# Editing a nanobody against a transcriptional regulator

The starting design is a 125-residue nanobody that sits across several strands and the adjoining loops of its target, a transcriptional regulator. All structures and changes in binding described here come from computation, and none has been checked by experiment.

Target sequence: MTEKSYAEMTEQELREEIARLKEKARKAEQLGIVNEYAVYERKATMAAAYLIDPGTIVKGELYRIDGAPGEFFKVEYLKGRFAWGYRLGGERFEEALPISILLPMKAGK

Starting nanobody: QVQLQESGGGLVQAGGSLRLSCTTSGFIDDIVLESWFRQAPGEEREFVGAIAVSTGATDYADSVKGRFTISRDNAKNTFYLQMNSLKTEDTAVYYCAAIGRPPDYGPNGIYYTYWGQGTQVTVSS

Structure prediction before any mutation:
């Protein structure tokens, strides 16, 4: 494996790679190539997790899950660029989600 | 055991406002999330918005952002959905839901979703 890992990339390199992967995903979607679309989207999600400081993810807090309206994830702990926890509002399973799909809820009053 | 009750539904003209209330029972200890869903005839239930109880943080579906606001009364087990600038597309049965822990269960991470019966909101042109 000669390619630079996401952990080795600068922020600018990551943003360029994400843009490249999203363009490939869009092209695959236009062509109806479902498995390629899924691969490029997953890779972009993983690369995006490296743009996020894991320290900004608060243990015990609820997050919205990108792409799953009405589902919320309660973070138990972090391991690398994954948050381990469980979904609220559905069947209860511990799972790991990339921190890039955890959307903060808006600070309210 | 656990009861949620919506109120405040009714008929309103487009451009008008309604406030829905959701009262939760005192037997749900540790409510962590309160949310609203709606369902129009022939459609699947749709997320409207939610509030995280400990922080007051909110989240809304794009279709209602800027028009709907969820709040709570800390002195009561009551949550509100303020609906402004109503459109005919907002016509639906609105359900409140609360995610919390029953008092008889231990700390092993068991949170249940409790649902209300729904209240009809009809927006006329």
């Amino acid at each position: 494996m000669t390619e630079k890992s996401y952990a080795e990339m600068t922020e600018q390199e990551l943003r360029e790679e994400i843009a490249r992967l999203k363009e490939k995903a869009r092209k695959a979607e236009q062509l109806g190539i479902v498995n390629e679309y899924a691969v490029y989207e997953r890779k972009a999600t993983m690369a995006a997790a490296y743009l996020i400081d894991p320290g900004t993810i608060v243990k015990g807090e609820l997050y919205r899950i990108d792409g799953a309206p009405g589902e919320f994830f309660k973070v138990e702990y972090l391991k690398g660029r994954f948050a381990w926890g469980y979904r609220l509002g559905g069947e209860r399973f511990e799972e790991a989600l990339p921190i890039s799909i955890l959307l903060p809820m808006k600070a309210g009053k | 055991q656990v009861q949620l009750q919506e109120s405040g539904g009714g008929l309103v003209q487009a451009g008008g406002s309604l406030r829905l209330s959701c009262t939760t029972s005192g037997f749900i200890d540790d409510i962590v999330l309160e949310s609203w869903f709606r369902q129009a005839p022939g459609e699947e239930r749709e997320f409207v918005g939610a509030i995280a109880v400990s922080t007051g943080a909110t989240d809304y579906a794009d279709s209602v952002k800027g028009r709907f606001t969820i709040s709570r009364d800390n002195a009561k087990n009551t949550f509100y959905l303020q609906m402004n600038s109503l459109k005919t597309e907002d016509t639906a049965v609105y359900y409140c839901a609360a995610i919390g822990r029953p008092p008889d269960y231990g700390p092993n991470g068991i949170y249940y979703t409790y649902w209300g019966q729904g209240t009809q909101v009809t927006v006329s042109s």

Numbering is sequential along each chain, with no antibody scheme applied. Residues belong to the nanobody unless assigned to the target.

Leu33 of CDR1, framework Phe47 and Ala50 of CDR2 gather around target Phe72. CDR2 also lies along target Met105 to Gly108, and its Asp59 forms a salt bridge with target Arg64. From CDR3, Ile99 and Tyr111 rest on target Leu88.

## Design 1: I110V and Y111V

Both edits shrink CDR3 side chains. Ile110 grazes target Arg92, while Tyr111 lies against target Lys74, Tyr86 and Leu88.

The design scores below the start, which remains the running best. It cannot be placed reliably on the target, so lost packing is only a possible explanation.

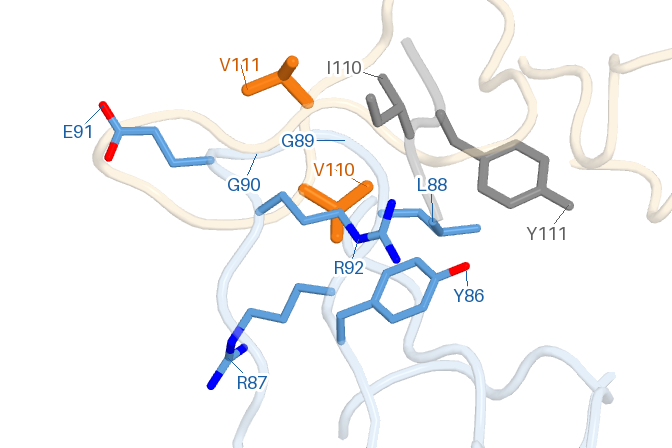
Y111V and I110V laid onto the earlier pose near target Tyr86, Leu88 and Arg92, with old side chains gray, new ones orange and target residues blue. Throughout, dashed lines are the polar contacts of just the one model drawn; the text goes by what most predictions agree on, which may be fewer bonds.

## Design 2: A50L, T55N and N108H

Ala50 sits against target Phe72, Thr55 brushes target Glu61 and Gly108, and Asn108 has no stable partner.

Predicted binding is weaker, and the edits are dropped. No dependable pose emerges. Leucine may crowd target Phe72, although its effect cannot be separated from the others.

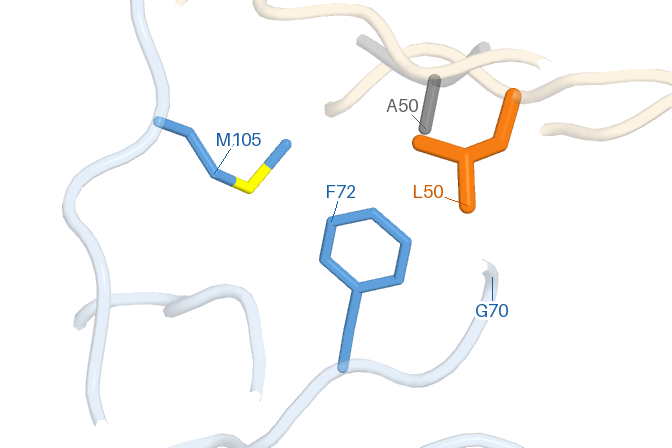
A50L beside target Gly70, Phe72 and Met105.

## Design 3: A52N, R101D and Y105D

Ala52 in CDR2 touches target Met105. Arg101 and Tyr105 in CDR3 make no lasting contact.

These edits are predicted to stabilize the complex, and all three enter the running best. Asn52 keeps the methionine contact, while Asp101 forms salt bridges with target Lys74 and Arg92. Reversing a positive charge beside two basic residues plausibly helps, though that edit is not tested alone.

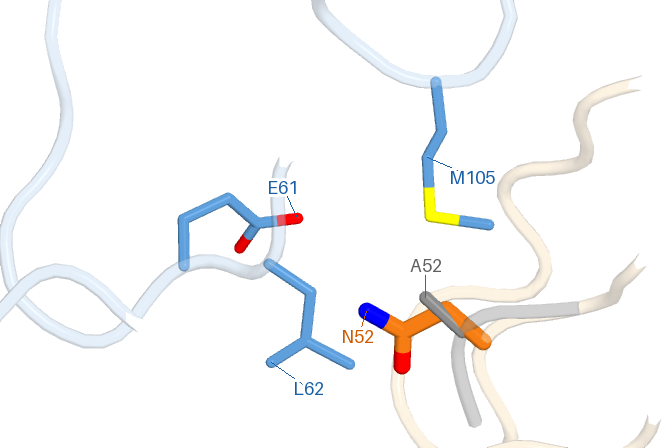
A52N beside target Glu61, Leu62 and Met105.

## Design 4: D29S and A57G

Asp29 in CDR1 has no steady partner, whereas Ala57 rests on target Met105.

Predicted binding is essentially unchanged, and neither edit is kept. Lacking a methyl group, Gly57 only skims target Met105 to Gly108, which suggests that the alanine contact contributes little here.

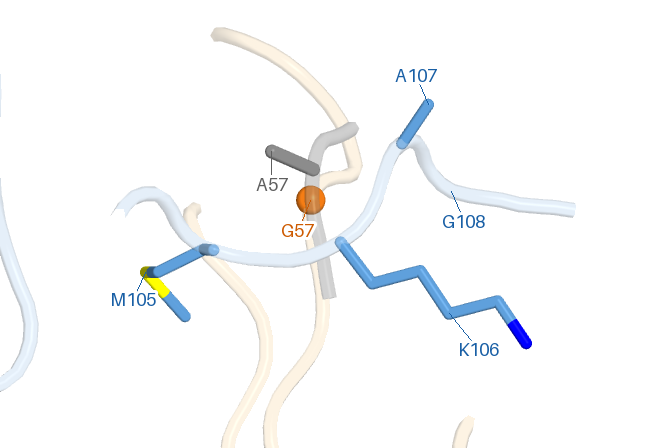
A57G along target Met105 to Gly108.

## Design 5: P103S and Y111V

Pro103 makes no consistent contact. Tyr111 now lies against target Tyr86, Leu88, Gly89 and Arg92, with a backbone hydrogen bond to target Gly90.

The design scores above the running best and replaces it. Val111 preserves those contacts, Ser103 adds none, and Asp101 gains packing and a hydrogen bond with target Tyr86. A smaller residue may let the loop settle closer. Y111V also appears in design 1, so its value probably depends on the surrounding sequence.

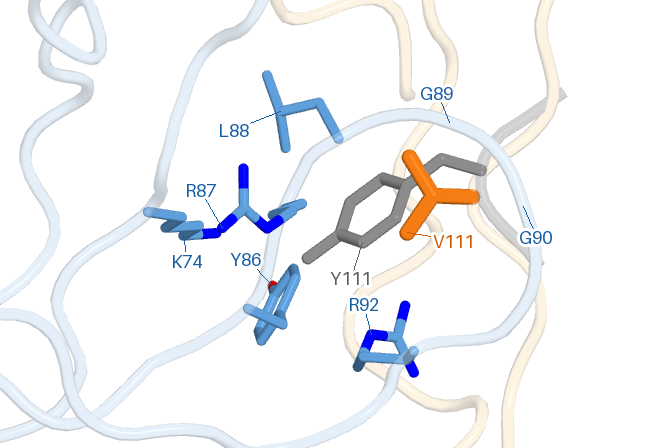
Y111V among target Tyr86, Leu88, Gly90 and Arg92.

## Design 6: P107G, N108K and I110V

Within CDR3, Pro107 grazes target Arg92, Asn108 has no regular contact, and Ile110 leans on target Glu91.

The design scores level with the running best and is not adopted. The Gly107 backbone bonds to target Arg92 and Pro102 gains packing, but Val110 makes only light contact and Asp101 loses target Tyr86 and Arg92. Gains and losses appear to cancel.

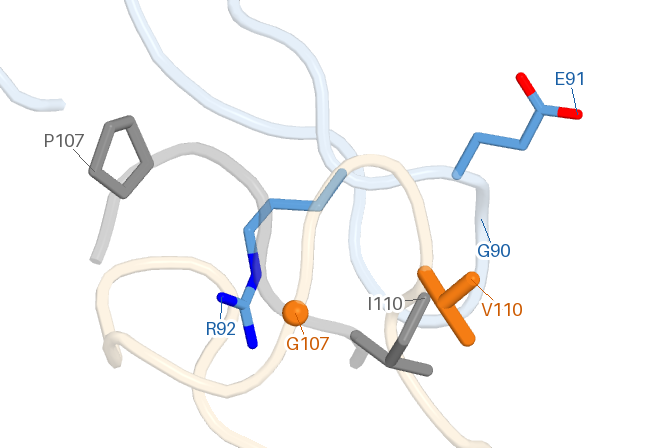
I110V and P107G near target Gly90, Glu91 and Arg92.

## Design 7: I51V and G106V

Ile51 lightly touches target Met105, and the Gly106 backbone hydrogen-bonds to target Arg92.

The pair is predicted to destabilize the complex and is discarded. Val51 behaves much like isoleucine, but Val106 and Pro102 both lack their former backbone bonds to the arginine. A branched residue may resist a loop shape that glycine allows.

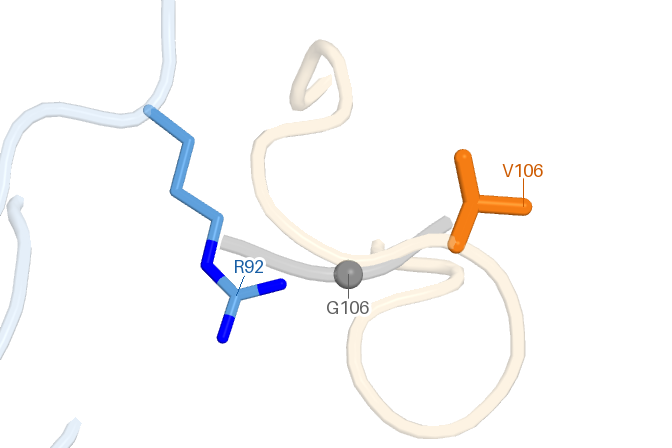
G106V beside target Arg92.

## Design 8: V32W and N52I

Val32 in CDR1 just reaches target Leu62 and Leu88, while Asn52 contacts target Met105.

Predicted binding is far weaker, so the running best stands. There is no trustworthy pose to inspect. Tryptophan may be too bulky for this space, and the change at 52 could also contribute.

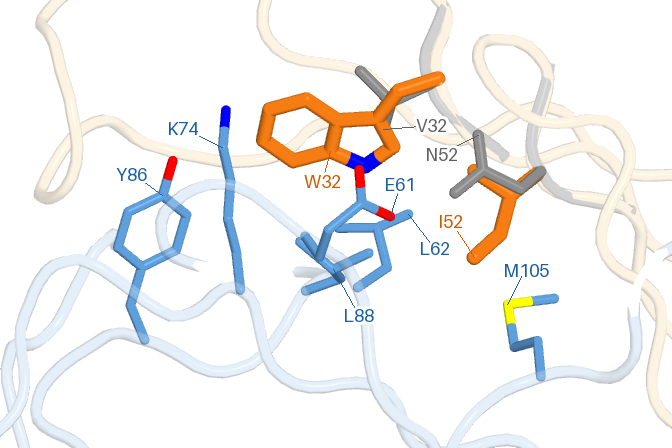
N52I and V32W laid onto the earlier pose near target Leu62, Leu88 and Met105.

## Design 9: D101E, I110H and V111L

Asp101 engages target Lys74, Tyr86 and Arg92, and Ile110 touches target Glu91. Val111 nestles against the target loop around Gly90.

This design scores below the running best and is set aside. Glu101 retains only the lysine, while His110 and Leu111 have no stable contacts. Gly109 also loses its backbone bond to target Arg92, suggesting that the new side chains unseat this stretch of CDR3.

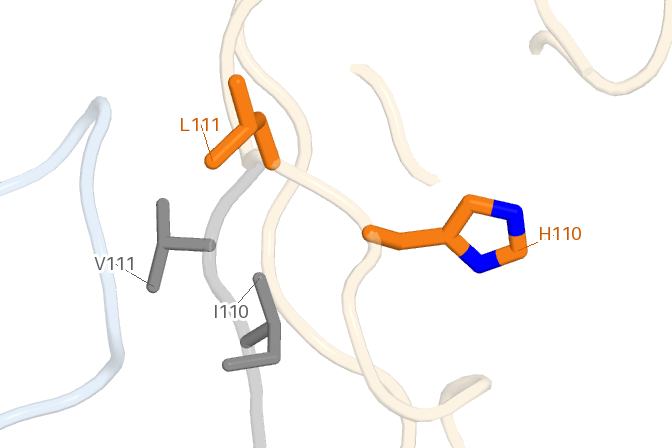
V111L and I110H, with the earlier nanobody laid onto the new pose.

## Design 10: V32F and P107W

Aromatic rings replace two marginal contacts: Val32 near target Leu62 and Leu88, and Pro107 near target Arg92.

The edits are predicted to destabilize the complex greatly and are dropped. The pose is uncertain. Together with design 8, this hints at limited room around position 32, although neither design isolates it.

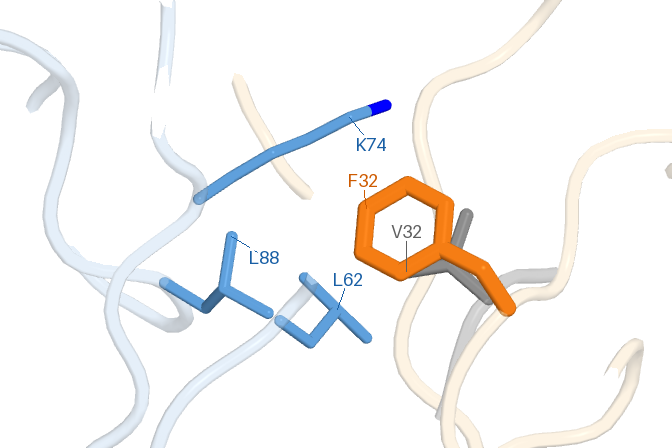
V32F near target Leu62, Lys74 and Leu88.

## Design 11: D101L, P107E and V111L

Asp101 pairs with target Lys74 and Arg92, Pro107 brushes that arginine, and Val111 bonds through its backbone to target Gly90.

The design scores far below the running best, which is retained. Leu101 and Glu107 find no steady partners, and Leu111 keeps only target Tyr86 and Leu88. Leucine cannot form salt bridges, and their loss, along with several backbone bonds, is the likely cost.

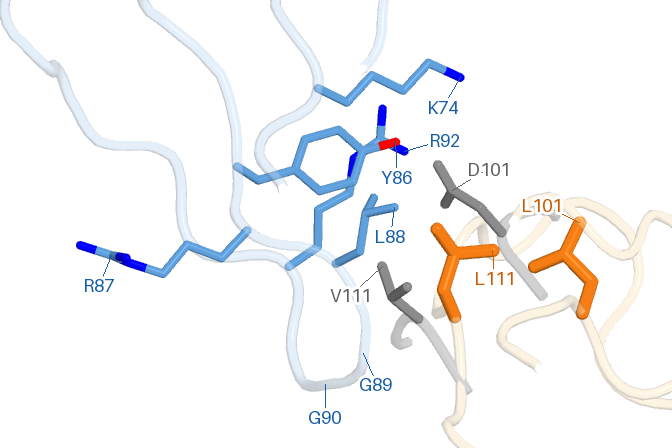
V111L and D101L near target Lys74, Tyr86, Leu88 and Arg92.

## Design 12: A57G and P102V

Ala57 rests on target Met105, and the Pro102 backbone hydrogen-bonds to target Arg92.

Predicted binding is much weaker, and neither edit survives. Both new residues make only glancing contact, while Gly109 and Val111 lose their backbone bonds to the target. Since A57G is tolerated in design 4, suspicion falls on removing the proline, whose ring may hold CDR3 in shape.

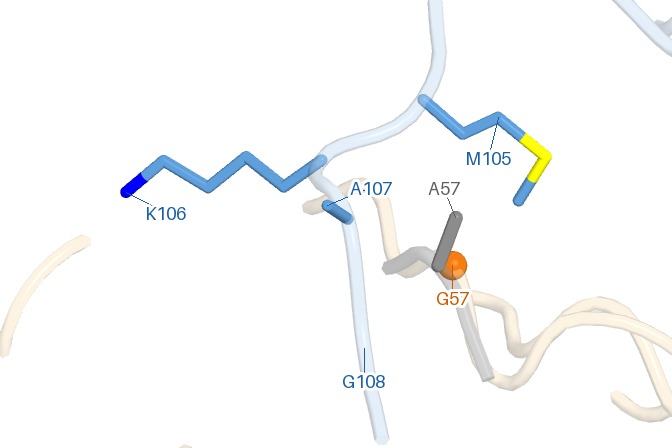
A57G beside target Met105, Lys106, Ala107 and Gly108.

## Design 13: S54K and G109N

Ser54 in CDR2 has no lasting contact. Gly109 pairs backbone to backbone with target Arg92.

Predicted binding is stronger, making this the running best. Asn109 keeps that bond, adds another to the arginine's backbone and lies against the residue. Pro102 gains packing with target Lys74, Tyr86 and Leu88, although Asp101 loses target Tyr86 and Arg92. Lys54 finds no partner, so the asparagine amide is the likelier, but unproven, source of the gain.

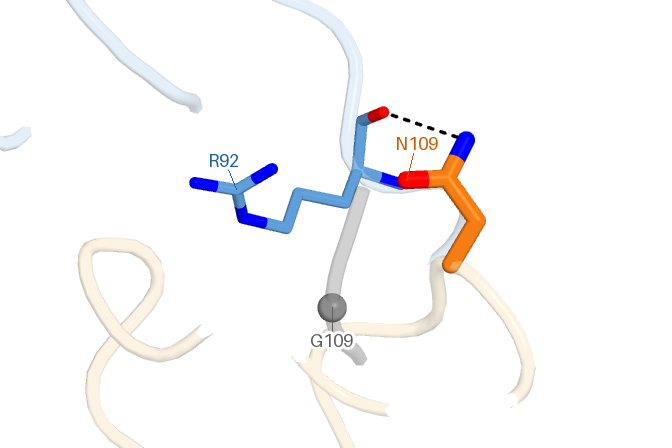
G109N beside target Arg92.

## Design 14: T58Q and I99Y

Thr58 shares a backbone hydrogen bond with target Lys106, and Ile99 contacts target Leu88.

The design scores below the running best and is not kept. Both contacts persist, but Asp104 and Asn109 lose interactions with target Arg92, and Lys65 approaches target Lys106. Larger side chains may shift the nanobody, loosening CDR3 and bringing like charges together.

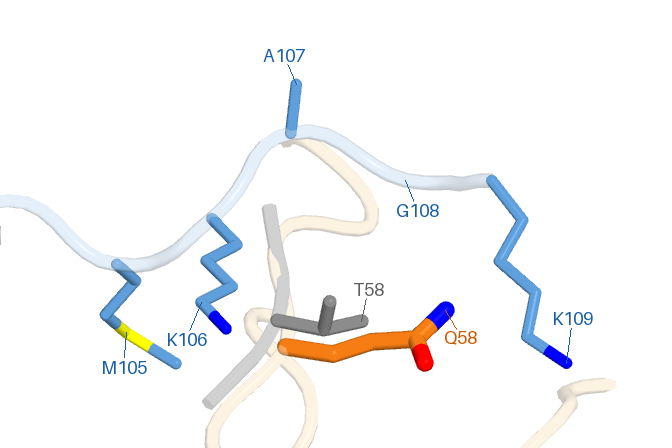
T58Q along target Met105 to Lys109.

## Design 15: G56S, A57E and D101N

Gly56 skims target Gly108, Ala57 touches target Met105, and Asp101 forms a salt bridge with target Lys74.

The combination is predicted to destabilize the complex severely and is rejected. Ser56 has no stable contact, Glu57 lies against target Lys106, and Asn101 only grazes target Lys74. Losing the negative charge at 101 probably matters, though the CDR2 edits may share responsibility.

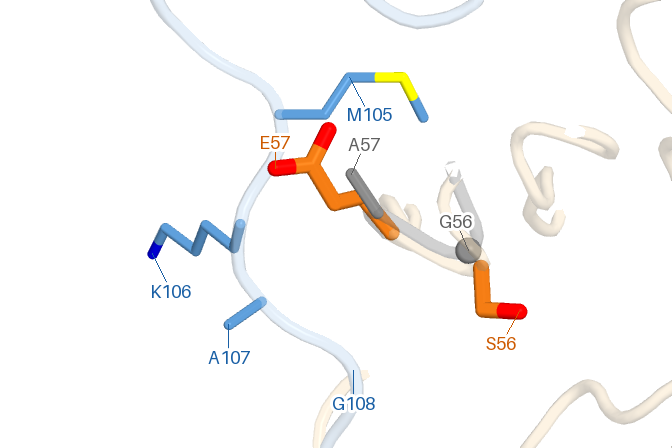
A57E and G56S along target Met105 to Gly108.

## Design 16: N52E and I110L

Asn52 now contacts target Leu62 and Met105, while Ile110 rests on target Gly90.

Predicted binding is far weaker, leaving the running best unchanged. Glu52 loses the methionine and sits near target Glu61, where the two acids probably repel. Leu110 makes only faint contact, and neighboring Asn109 loses part of its hold on target Arg92.

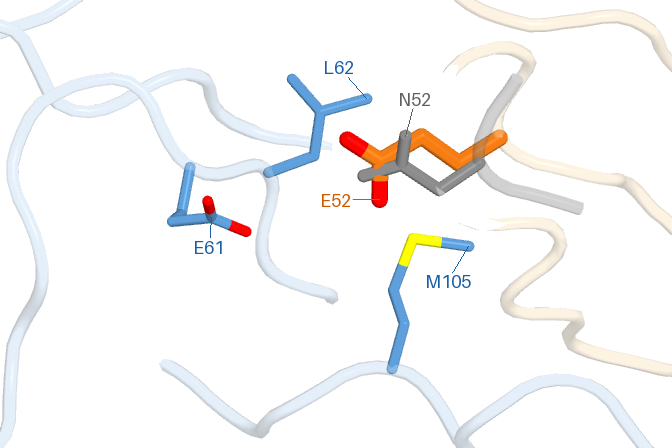
N52E beside target Glu61, Leu62 and Met105.

## Design 17: V32T, T55V and D105R

In the running best, Val32 lies against target Leu62, Thr55 brushes target Glu61, and Asp105 forms a salt bridge with target Arg92.

The design scores far below it and is discarded. Thr32 touches the target only lightly, and Val55 and Arg105 have no steady partners. Likely costs are the broken salt bridge and a polar hydroxyl placed beside leucines.

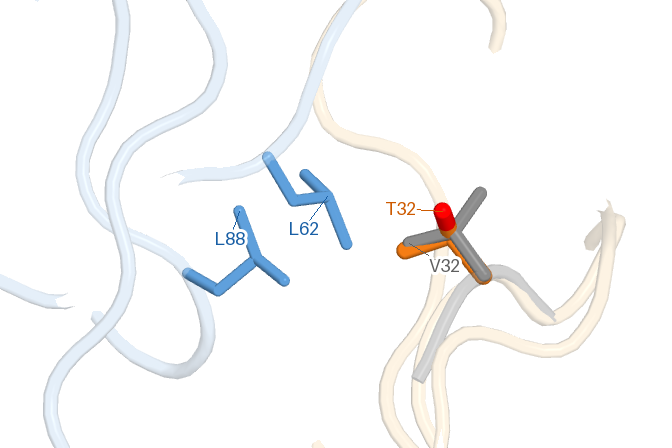
V32T near target Leu62 and Leu88.

## Design 18: A57Y and D59W

Ala57 sits on target Met105. Asp59 touches target Phe72 and pairs with target Arg64.

These edits are predicted to destabilize the complex sharply, and neither is retained. No reliable pose is found, but tryptophan cannot supply the salt bridge, and two large rings may crowd CDR2.

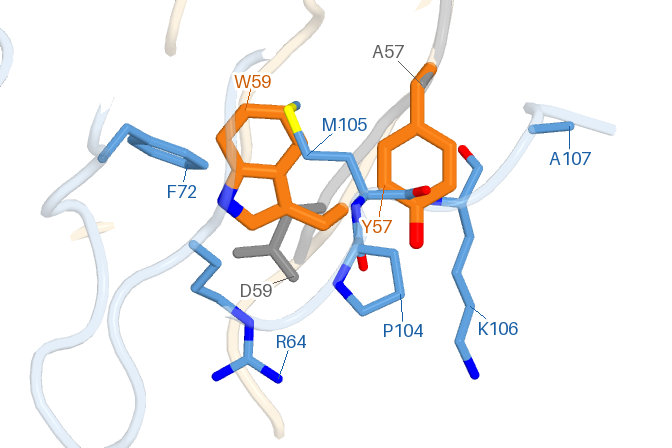
A57Y and D59W laid onto the earlier pose near target Arg64, Phe72 and Met105.

## Design 19: I51L, D59W and N109E

Ile51 grazes target Met105, Asp59 pairs with target Arg64, and Asn109 hydrogen-bonds to the backbone of target Arg92.

Predicted binding is much weaker, and the edits are dropped. The pose is again unresolved. D59W is shared with design 18, which suggests that the aspartate matters, though other edits accompany it both times.

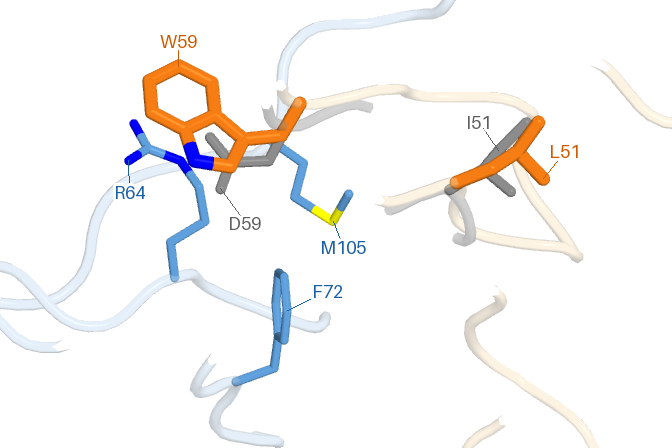
D59W and I51L near target Arg64, Phe72 and Met105.

## The resulting nanobody

Design 13 is the best overall and scores far above the start. It carries A52N, S54K, R101D, P103S, Y105D, G109N and Y111V, and its interface is modelled with confidence.

Final sequence: QVQLQESGGGLVQAGGSLRLSCTTSGFIDDIVLESWFRQAPGEEREFVGAINVKTGATDYADSVKGRFTISRDNAKNTFYLQMNSLKTEDTAVYYCAAIGDPSDDGPNNIVYTYWGQGTQVTVSS

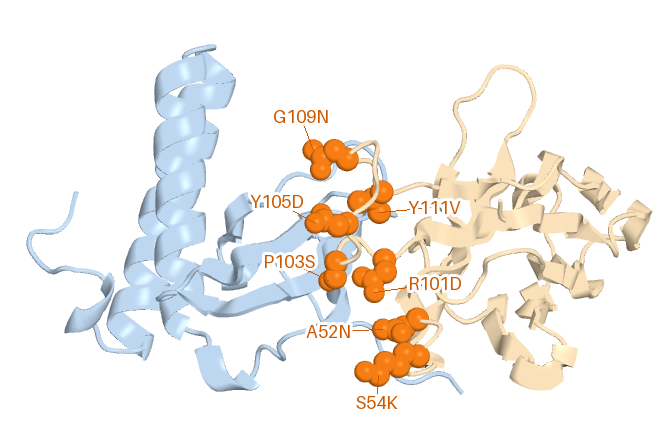
The whole final complex, with the target pale blue, the nanobody pale orange and side chains that differ from the start as orange spheres.

## What this target wants from a binder

The predictions favor hydrophobic packing flanked by acidic side chains. Val32, Leu33, Phe47, Ala50, Ala57 and Ile99, joined by neutral Asn52, cover target Leu62, Phe72, Leu88 and Met105. Asp59, Asp101 and Asp105 pair with target Arg64, Lys74 and Arg92, respectively.

They also favor a CDR3 that fits closely against the target loop from Leu88 to Arg92. That fit appears to suit rigid Pro102, flexible Gly106, hydrogen-bonding Asn109 and compact Val111. Small, polar Ser103 bonds to target Lys74 and Glu76 in the final model.

Because the edits come in groups, the cautions are inferences. The predictions argue against aromatic bulk at 32, 57 or 59, an acid at 52 beside target Glu61, leucine at 111, and removing the negative charges that meet the target's basic residues.